The target is a bacterial DUF1016 domain-containing protein.

Target sequence: MCQITVLIFEPVLQNDNLLVNVVLQSKLAQETLKAPYNFDFLTMREDYDERDLEDELTKHITQLLLELSKGFSFCGRQVELVVSGTSYRIDMLFYHIRLKCYVVVELKTHAFQPEYVGKLNFYVTAVDKLLKQEEDNPAIGLLICKTKDETKVEWAFNGINKPLGVAAYEINSPPL

Starting nanobody, numbered sequentially rather than by an antibody scheme: EVQLVESGGGLVQAGGSLRLSCVASGITSSSNFMAWYRQPPGNERDWVATIRGKTILYADSVKGRFTVSRDNAKNTLYLQMNSLEPEDTATYYCWDFDDDIWGQGTLVTVSS

The two are predicted to dock like this:
Amino acid sequence: MCQITVLIFEPVLQNDNLLVNVVLQSKLAQETLKAPYNFDFLTMREDYDERDLEDELTKHITQLLLELSKGFSFCGRQVELVVSGTSYRIDMLFYHIRLKCYVVVELKTHAFQPEYVGKLNFYVTAVDKLLKQEEDNPAIGLLICKTKDETKVEWAFNGINKPLGVAAYEINSPPL
Amino acid sequence: EVQLVESGGGLVQAGGSLRLSCVASGITSSSNFMAWYRQPPGNERDWVATIRGKTILYADSVKGRFTVSRDNAKNTLYLQMNSLEPEDTATYYCWDFDDDIWGQGTLVTVSS
């Protein structure tokens, strides 16, 4: 009696590939988060605001890119997105070559607050709808705050499926 | 090794137009992610525009007046500058983010 066993490998479903990519995206996004970011290459007055910080970071774009880690590429600042006739502006927009996605960066010169997450989530969605190209993975959001509380961040992200992150920054250089 | 060469700068009166070119040369498959920057006399470099694939982003100060385009057959990035103002006076640079290189710059002077 001769029996032939046929091994048939099911092709990997496209949905399974998307899930794997989302998981890898979230891990790599978490690995790109740094706490705190070192902005010592800036010289700032003591009472700087968010626009001052954005301006100085953009003037020192090469140093900022080095601090953000390998793979970040600067796409623009104050990037306008129009949603249902309303104009919104992203502080800074990057593309991450390894993650193959846009990175929305929002700056706050104060401590993290949970309500910042809603704005970041909206901007990430807007980038996915308006800028993302067919070959791109979903955008990630990065909120850079003066300080953060790990518990408040964790609770604010509870139930959110998008790859969002919060990091702190430091400026230890003498003020102007 | 990729090299970028800007050209097309010059002296122009306010309200005039110029078209800048940035020619990429060397061994490269595609310059998909590029930008224009400018450095006004005595100031830091300012971002002007970014092109990545089909996406083009402009700084507020130039939106509506400047247009970026690309000719892939010639490996050339263009910046069409219309309605020029004296504040547009600067050395203009192109940047290729994949290779992390700048061109040499081309000077634009806008007289009143």

All structures and binding effects described here are computed predictions, not experimental measurements.

## Variant 1: R52Y

In the starting design, our first reference, the binder's CDR2 residue Arg52 lies against target Tyr95, hydrogen-bonds to Tyr102 and forms a salt bridge with Asp136. Modeling suggests that with R52Y the binder loses much of its affinity. No reliable bound arrangement emerges, perhaps because tyrosine has neither arginine's charge nor its flexible reach.

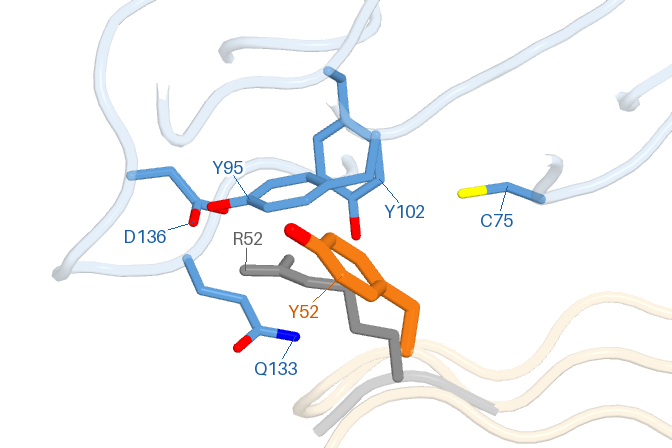
R52Y overlaid on the reference pose, with the old side chain gray, the new one orange, and target residues including Tyr95, Tyr102 and Asp136 blue. The close-ups each come from a single predicted structure, whose polar contacts are dashed; the text follows the consensus of the predictions, so the two can differ.

## Variant 2: G53D

The neighboring binder residue, Gly53, makes no lasting contact. The G53D mutant should, by prediction, bind about as well as the reference. The aspartate only grazes target Gln133, while the binder's framework Trp47 loses contact with target Arg77. The added side chain seems to offer little, and it is not kept.

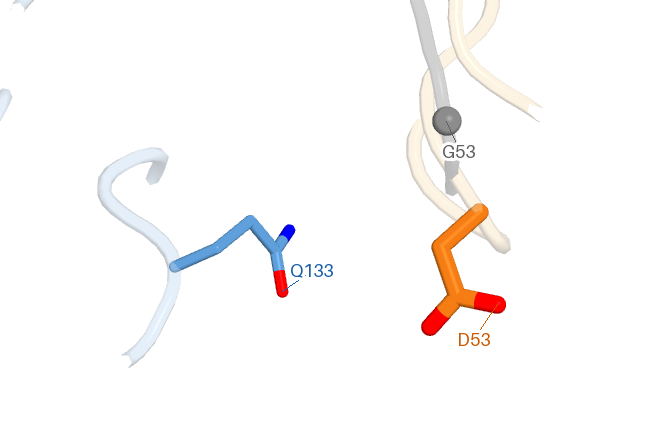
G53D beside target Gln133.

## Variant 3: T50F

Binder Thr50, in CDR2, rests on target Cys75 and hydrogen-bonds to its backbone. With T50F, predicted binding deteriorates relative to the reference. The phenyl ring merely brushes target Cys75 and Tyr102. Binder Phe33 also loses its contact with Cys75, although binder Tyr37 gains one with target Phe74. Extra bulk apparently cannot make up for a well-placed hydroxyl.

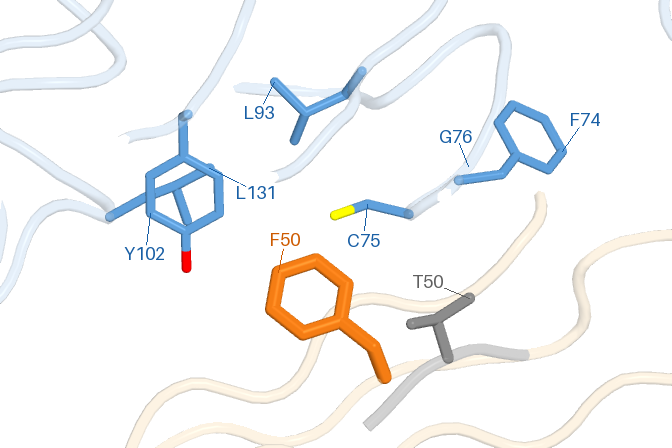
T50F among target residues including Phe74, Cys75 and Tyr102.

## Variant 4: R52D

This mutation reverses the charge of binder Arg52, the partner of target Asp136. In the R52D variant, the modeled association is far weaker than in the reference. The binder finds no convincing placement, plausibly because a short, acidic side chain forfeits the salt bridge and faces another acid.

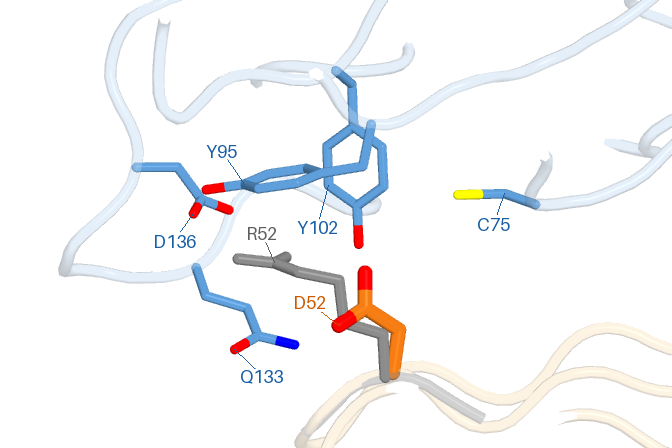
R52D superimposed on the reference pose, near target Tyr95, Tyr102 and Asp136.

## Variant 5: L57M

Binder Leu57, in CDR2, sits against target Cys75 and Val79. Modeling suggests that after L57M the binder retains roughly the same affinity. Methionine keeps the Val79 contact and trades Cys75 for target Leu93. This nonpolar patch seems to accept either hydrophobic side chain, and leucine stays in the reference.

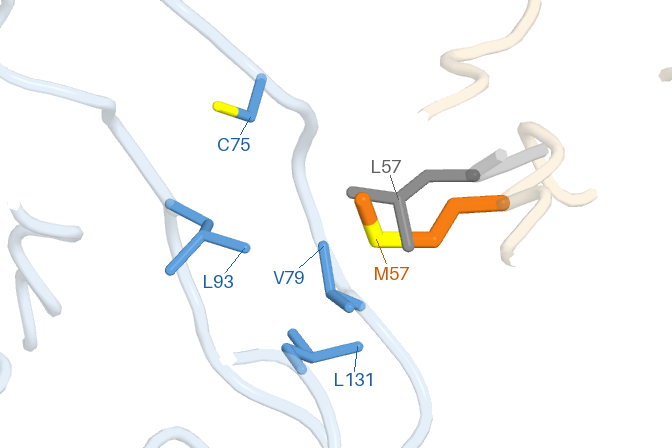
L57M with target Cys75, Val79, Leu93 and Leu131.

## Variant 6: R52G

Glycine removes the side chain with which binder Arg52 reaches target Tyr95, Tyr102 and Asp136. The R52G mutant is expected to bind far less avidly than the reference. No dependable complex is predicted. Since glycine cannot crowd the site, the loss probably reflects missing interactions, possibly along with a looser loop.

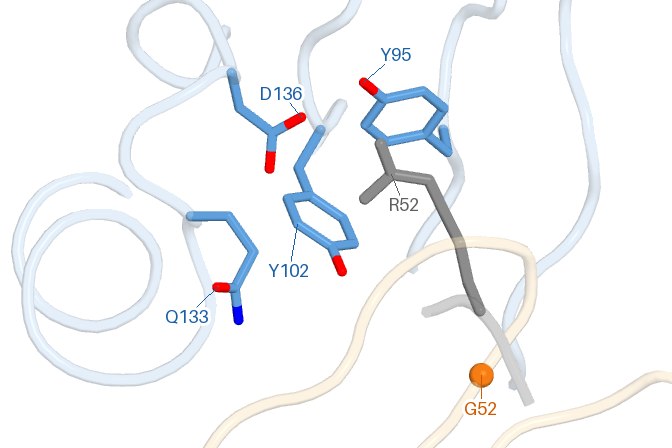
R52G with target Tyr95, Tyr102, Gln133 and Asp136.

## Variant 7: F33Y and F97L

Two binder rings change together: Phe33 in CDR1, which touches target Cys75 and Tyr95, and Phe97 in CDR3, which touches target Ser73 and Phe74. For this pair, computed binding deteriorates relative to the reference. Tyr33 keeps its partners and adds Ser73, whereas Leu97 holds only Ser73. Losing the contact with Phe74 may matter, but this variant cannot separate the two mutations.

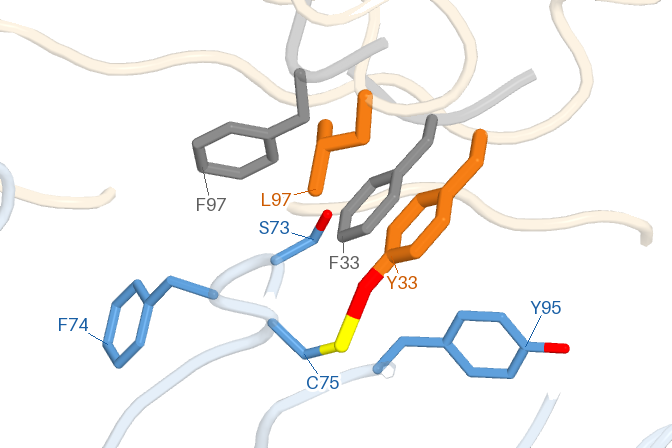
F33Y and F97L with target Ser73, Phe74, Cys75 and Tyr95.

## Variant 8: R52M

Methionine puts a long, uncharged chain where binder Arg52 meets the two target tyrosines and Asp136. In the R52M variant, predicted binding is much weaker than in the reference. The binder's position becomes uncertain, suggesting that length and flexibility are not enough without arginine's polar tip.

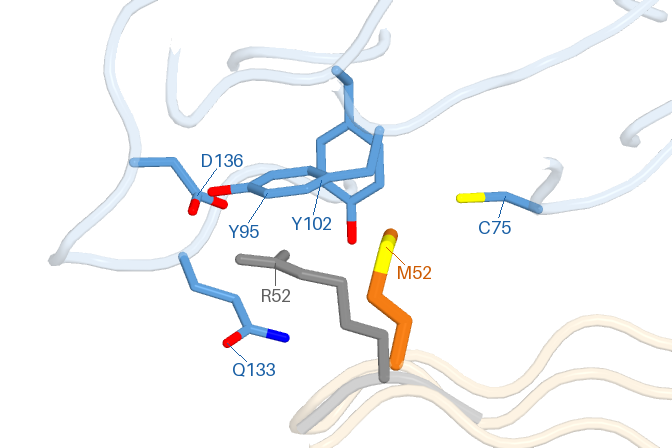
R52M laid over the reference pose, near target Tyr95, Tyr102 and Asp136.

## Variant 9: F33Y

Here binder Phe33, which lies on target Cys75 and Tyr95, gains a hydroxyl while binder Phe97 stays intact. Modeling suggests that F33Y alone costs the binder much of its affinity. No trustworthy pose results. A hydroxyl may be awkward to bury here, but the contacts do not explain why the loss is milder when F97L accompanies it.

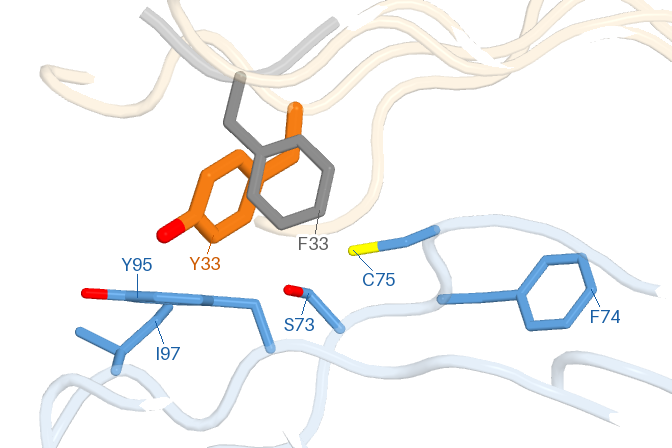
F33Y amid target residues including Ser73, Cys75 and Tyr95.

## Variant 10: R52N

Asparagine offers a short, neutral amide in place of binder Arg52 and its bonds to target Tyr102 and Asp136. The R52N mutant is predicted to bind far less avidly than the reference. It has no well-defined binding mode. The amide can form hydrogen bonds, but probably cannot span the gap to arginine's partners.

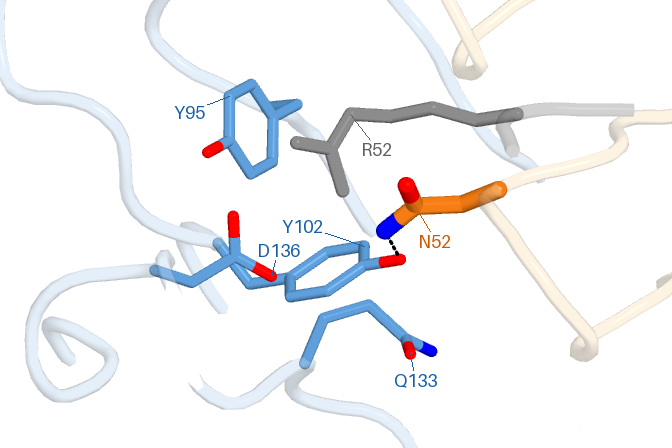
R52N with target Tyr95, Tyr102, Gln133 and Asp136.

## Variant 11: R52H

Histidine brings a polar ring to the site where binder Arg52 engages target Tyr95, Tyr102 and Asp136. With R52H, modeled binding deteriorates, though less than with the other replacements. His52 leans on both tyrosines, keeps the hydrogen bond to Tyr102 and bonds through its backbone to target Gln133. Binder Thr55 adds a hydrogen bond to the backbone of target Leu131. These contacts may partly offset the missing salt bridge.

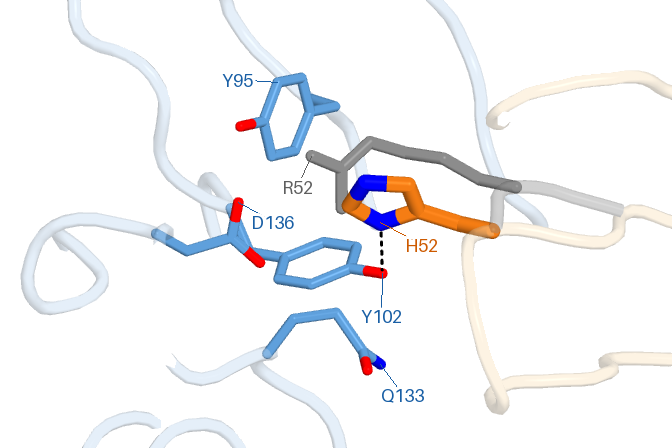
R52H with target Tyr95, Tyr102, Gln133 and Asp136.

## Variant 12: S31K

Binder Ser31, in CDR1, has no persistent partner on the target. In the S31K variant, predicted binding is stronger than in the reference, so this design becomes the new reference. Lys31 has no persistent partner either, so direct contacts do not explain the gain. Longer-range attraction to the target loop carrying Glu135 and Asp136 is one possibility.

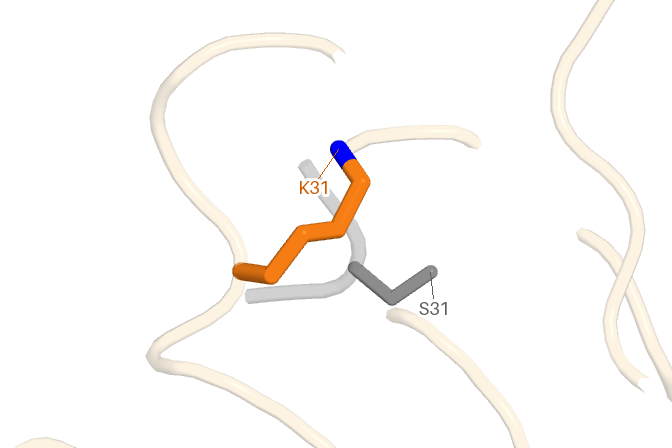
S31K, with no target residue close enough to be drawn.

## Variant 13: L57D and F97I

In the new reference, binder Leu57 touches target Val79, and binder Phe97 covers target Ser73, Phe74 and Cys75. Modeling suggests that with L57D and F97I together, affinity falls sharply. No credible complex forms in the prediction. A charge on a nonpolar patch and the loss of a flat ring are both possible causes.

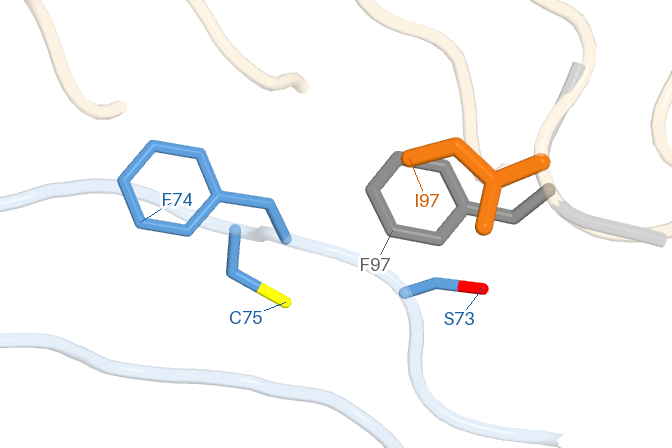
F97I from the double mutant, overlaid on the reference pose beside target Ser73, Phe74 and Cys75.

## Variant 14: F33H

A smaller, more polar ring replaces binder Phe33 against target Cys75 and Tyr95. The F33H mutant is expected to bind much less avidly than the reference. His33 instead contacts target Ser73, hydrogen-bonding to it and to the backbone of Phe74.

Other contacts shift too. Binder Trp47 loses a hydrogen bond to the backbone of target Cys75, and binder Tyr37 meets target Ile61. Binder Arg52 gains hydrogen bonds to target Tyr95 and Gln133, but gives up the Gln133 packing and Glu135 salt bridge it has in this reference. The new hydrogen bonds apparently do not repay the disturbed fit.

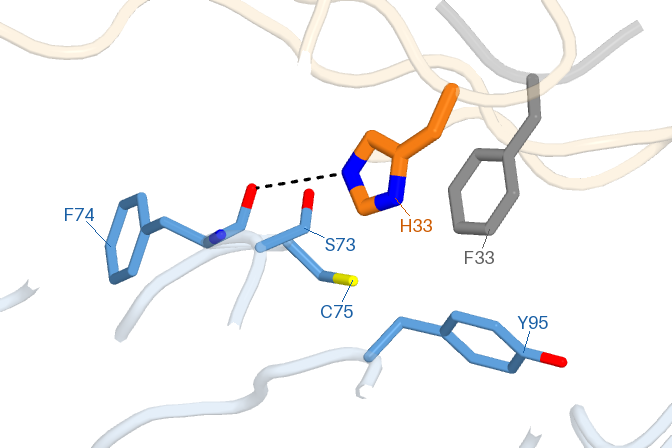
F33H with target Ser73, Phe74, Cys75 and Tyr95.

## Variant 15: D98Y

Binder Asp98, in CDR3, does not consistently touch the target. With D98Y, predicted binding improves, and the mutation joins S31K in the reference. Tyr98 settles against Ile97 in a target loop. The gain may come from this added packing, from removing a negative charge near an acidic region of the target, or from both.

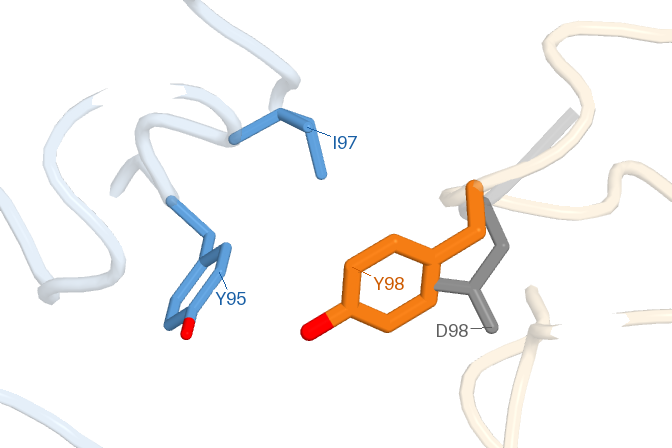
D98Y with target Tyr95 and Ile97.

## Variant 16: F33M and T50Q

Binder Phe33 and Thr50 both rest on target Cys75, with Phe33 also reaching Tyr95 and Thr50 bonding to the Cys75 backbone. In the F33M and T50Q variant, the computed association is far weaker than in the reference. The model cannot place the binder reliably. The close fit around Cys75 is probably disrupted, though neither mutation can be singled out.

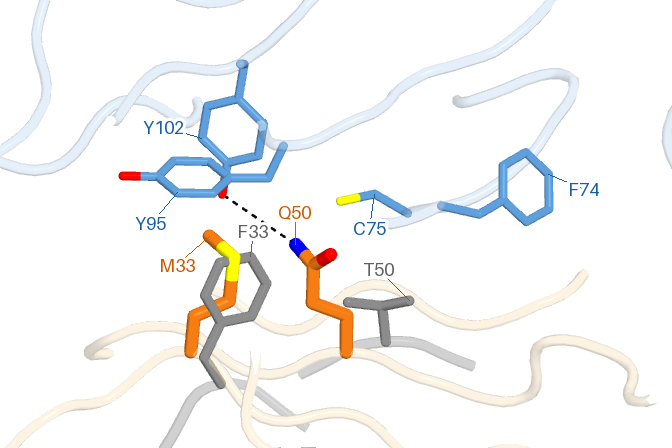
F33M and T50Q with target Phe74, Cys75, Tyr95 and Tyr102.

## Variant 17: F97I

Binder Phe97, spread across target Ser73, Phe74 and Cys75, now changes alone. Modeling suggests that upon F97I the binder loses affinity. The isoleucine only skims target Ser73 and Ile97, probably because its branched chain covers less of the strand. This loss is milder than in variant 13, hinting that L57D adds harm there, although the references differ.

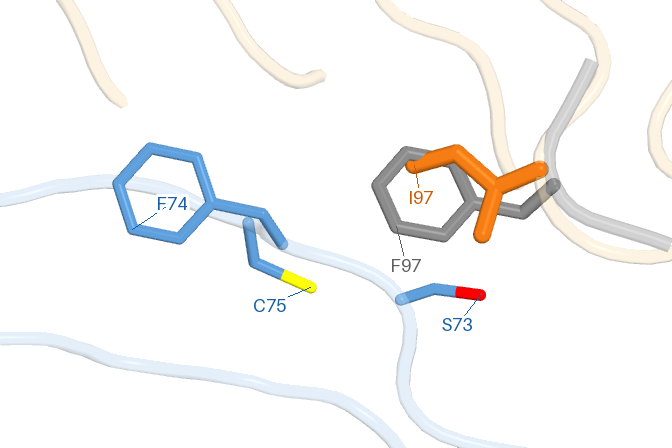
F97I with target Ser73, Phe74 and Cys75.

## Variant 18: N32Y and D100Q

Neither binder Asn32 in CDR1 nor Asp100 in CDR3 has a stable target contact. The N32Y and D100Q double mutant is predicted to bind more avidly than the reference, and both mutations are kept. Gln100 hydrogen-bonds to target Ser73, while Tyr32 finds no regular partner.

Elsewhere, binder Lys31 gains a salt bridge with target Glu135, binder Phe33 reaches target Tyr102, and binder Tyr37 hydrogen-bonds to the backbone of target Phe74. Binder Tyr98 leaves target Ile97. The interface seems to resettle as a whole, and the credit belongs to the pair.

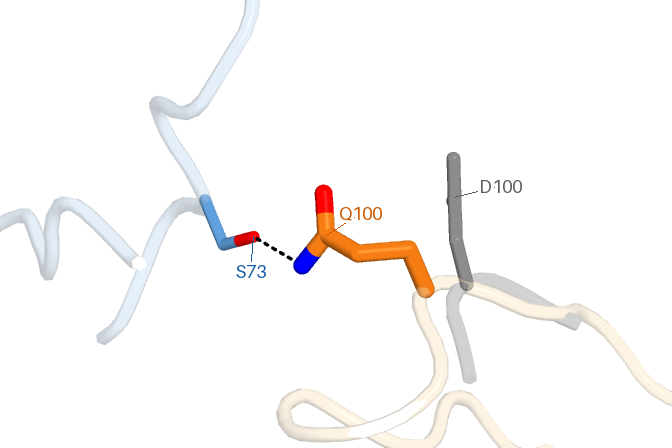
D100Q from the double mutant, beside target Ser73.

## The final design

The best design overall is variant 18, which carries S31K, N32Y, D98Y and D100Q. It is predicted to bind far better than the starting nanobody, and its interface is modeled with confidence.

Final sequence: EVQLVESGGGLVQAGGSLRLSCVASGITSSKYFMAWYRQPPGNERDWVATIRGKTILYADSVKGRFTVSRDNAKNTLYLQMNSLEPEDTATYYCWDFYDQIWGQGTLVTVSS

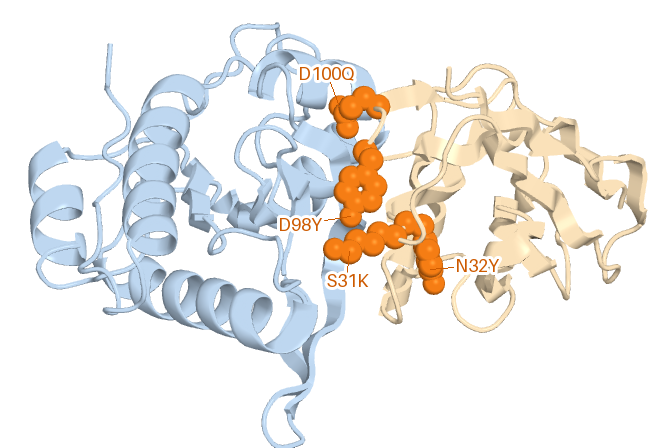
The whole final complex, with the target pale blue, the binder pale orange and the side chains that differ from the start as orange spheres.

## What this target wants

The predictions favor a binder that covers the target strand from Ser73 to Arg77 with aromatic side chains and hydrogen-bonds to its backbone. Binder Phe33, Trp47 and Phe97 supply much of the packing, while Tyr37, Trp47 and Thr50 supply the backbone bonds. Among the residues tried, phenylalanine does best at binder positions 33 and 97, and the small, hydroxyl-bearing threonine at 50. Position 57 accepts leucine or methionine against target Val79. Binder Asp60 forms a salt bridge with target Arg89, though no variant tests its value.

Beside the strand, the models favor arginine at binder position 52, which in the final design bonds to target Tyr102 and pairs with both Glu135 and Asp136. Every replacement tried lowers predicted affinity, histidine least.

The predicted gains come from binder positions that initially lack stable contacts: lysine at 31 and tyrosine at 98, both ultimately engaging target Glu135, and tyrosine at 32 together with glutamine at 100. Each step also makes the binder's net charge more positive, which may suit that acidic loop. The predictions therefore favor building at the rim of the interface, while avoiding polar rings at 33, bulk at 50, aliphatic replacements at 97, probably an acid at 57, and any loss of Arg52.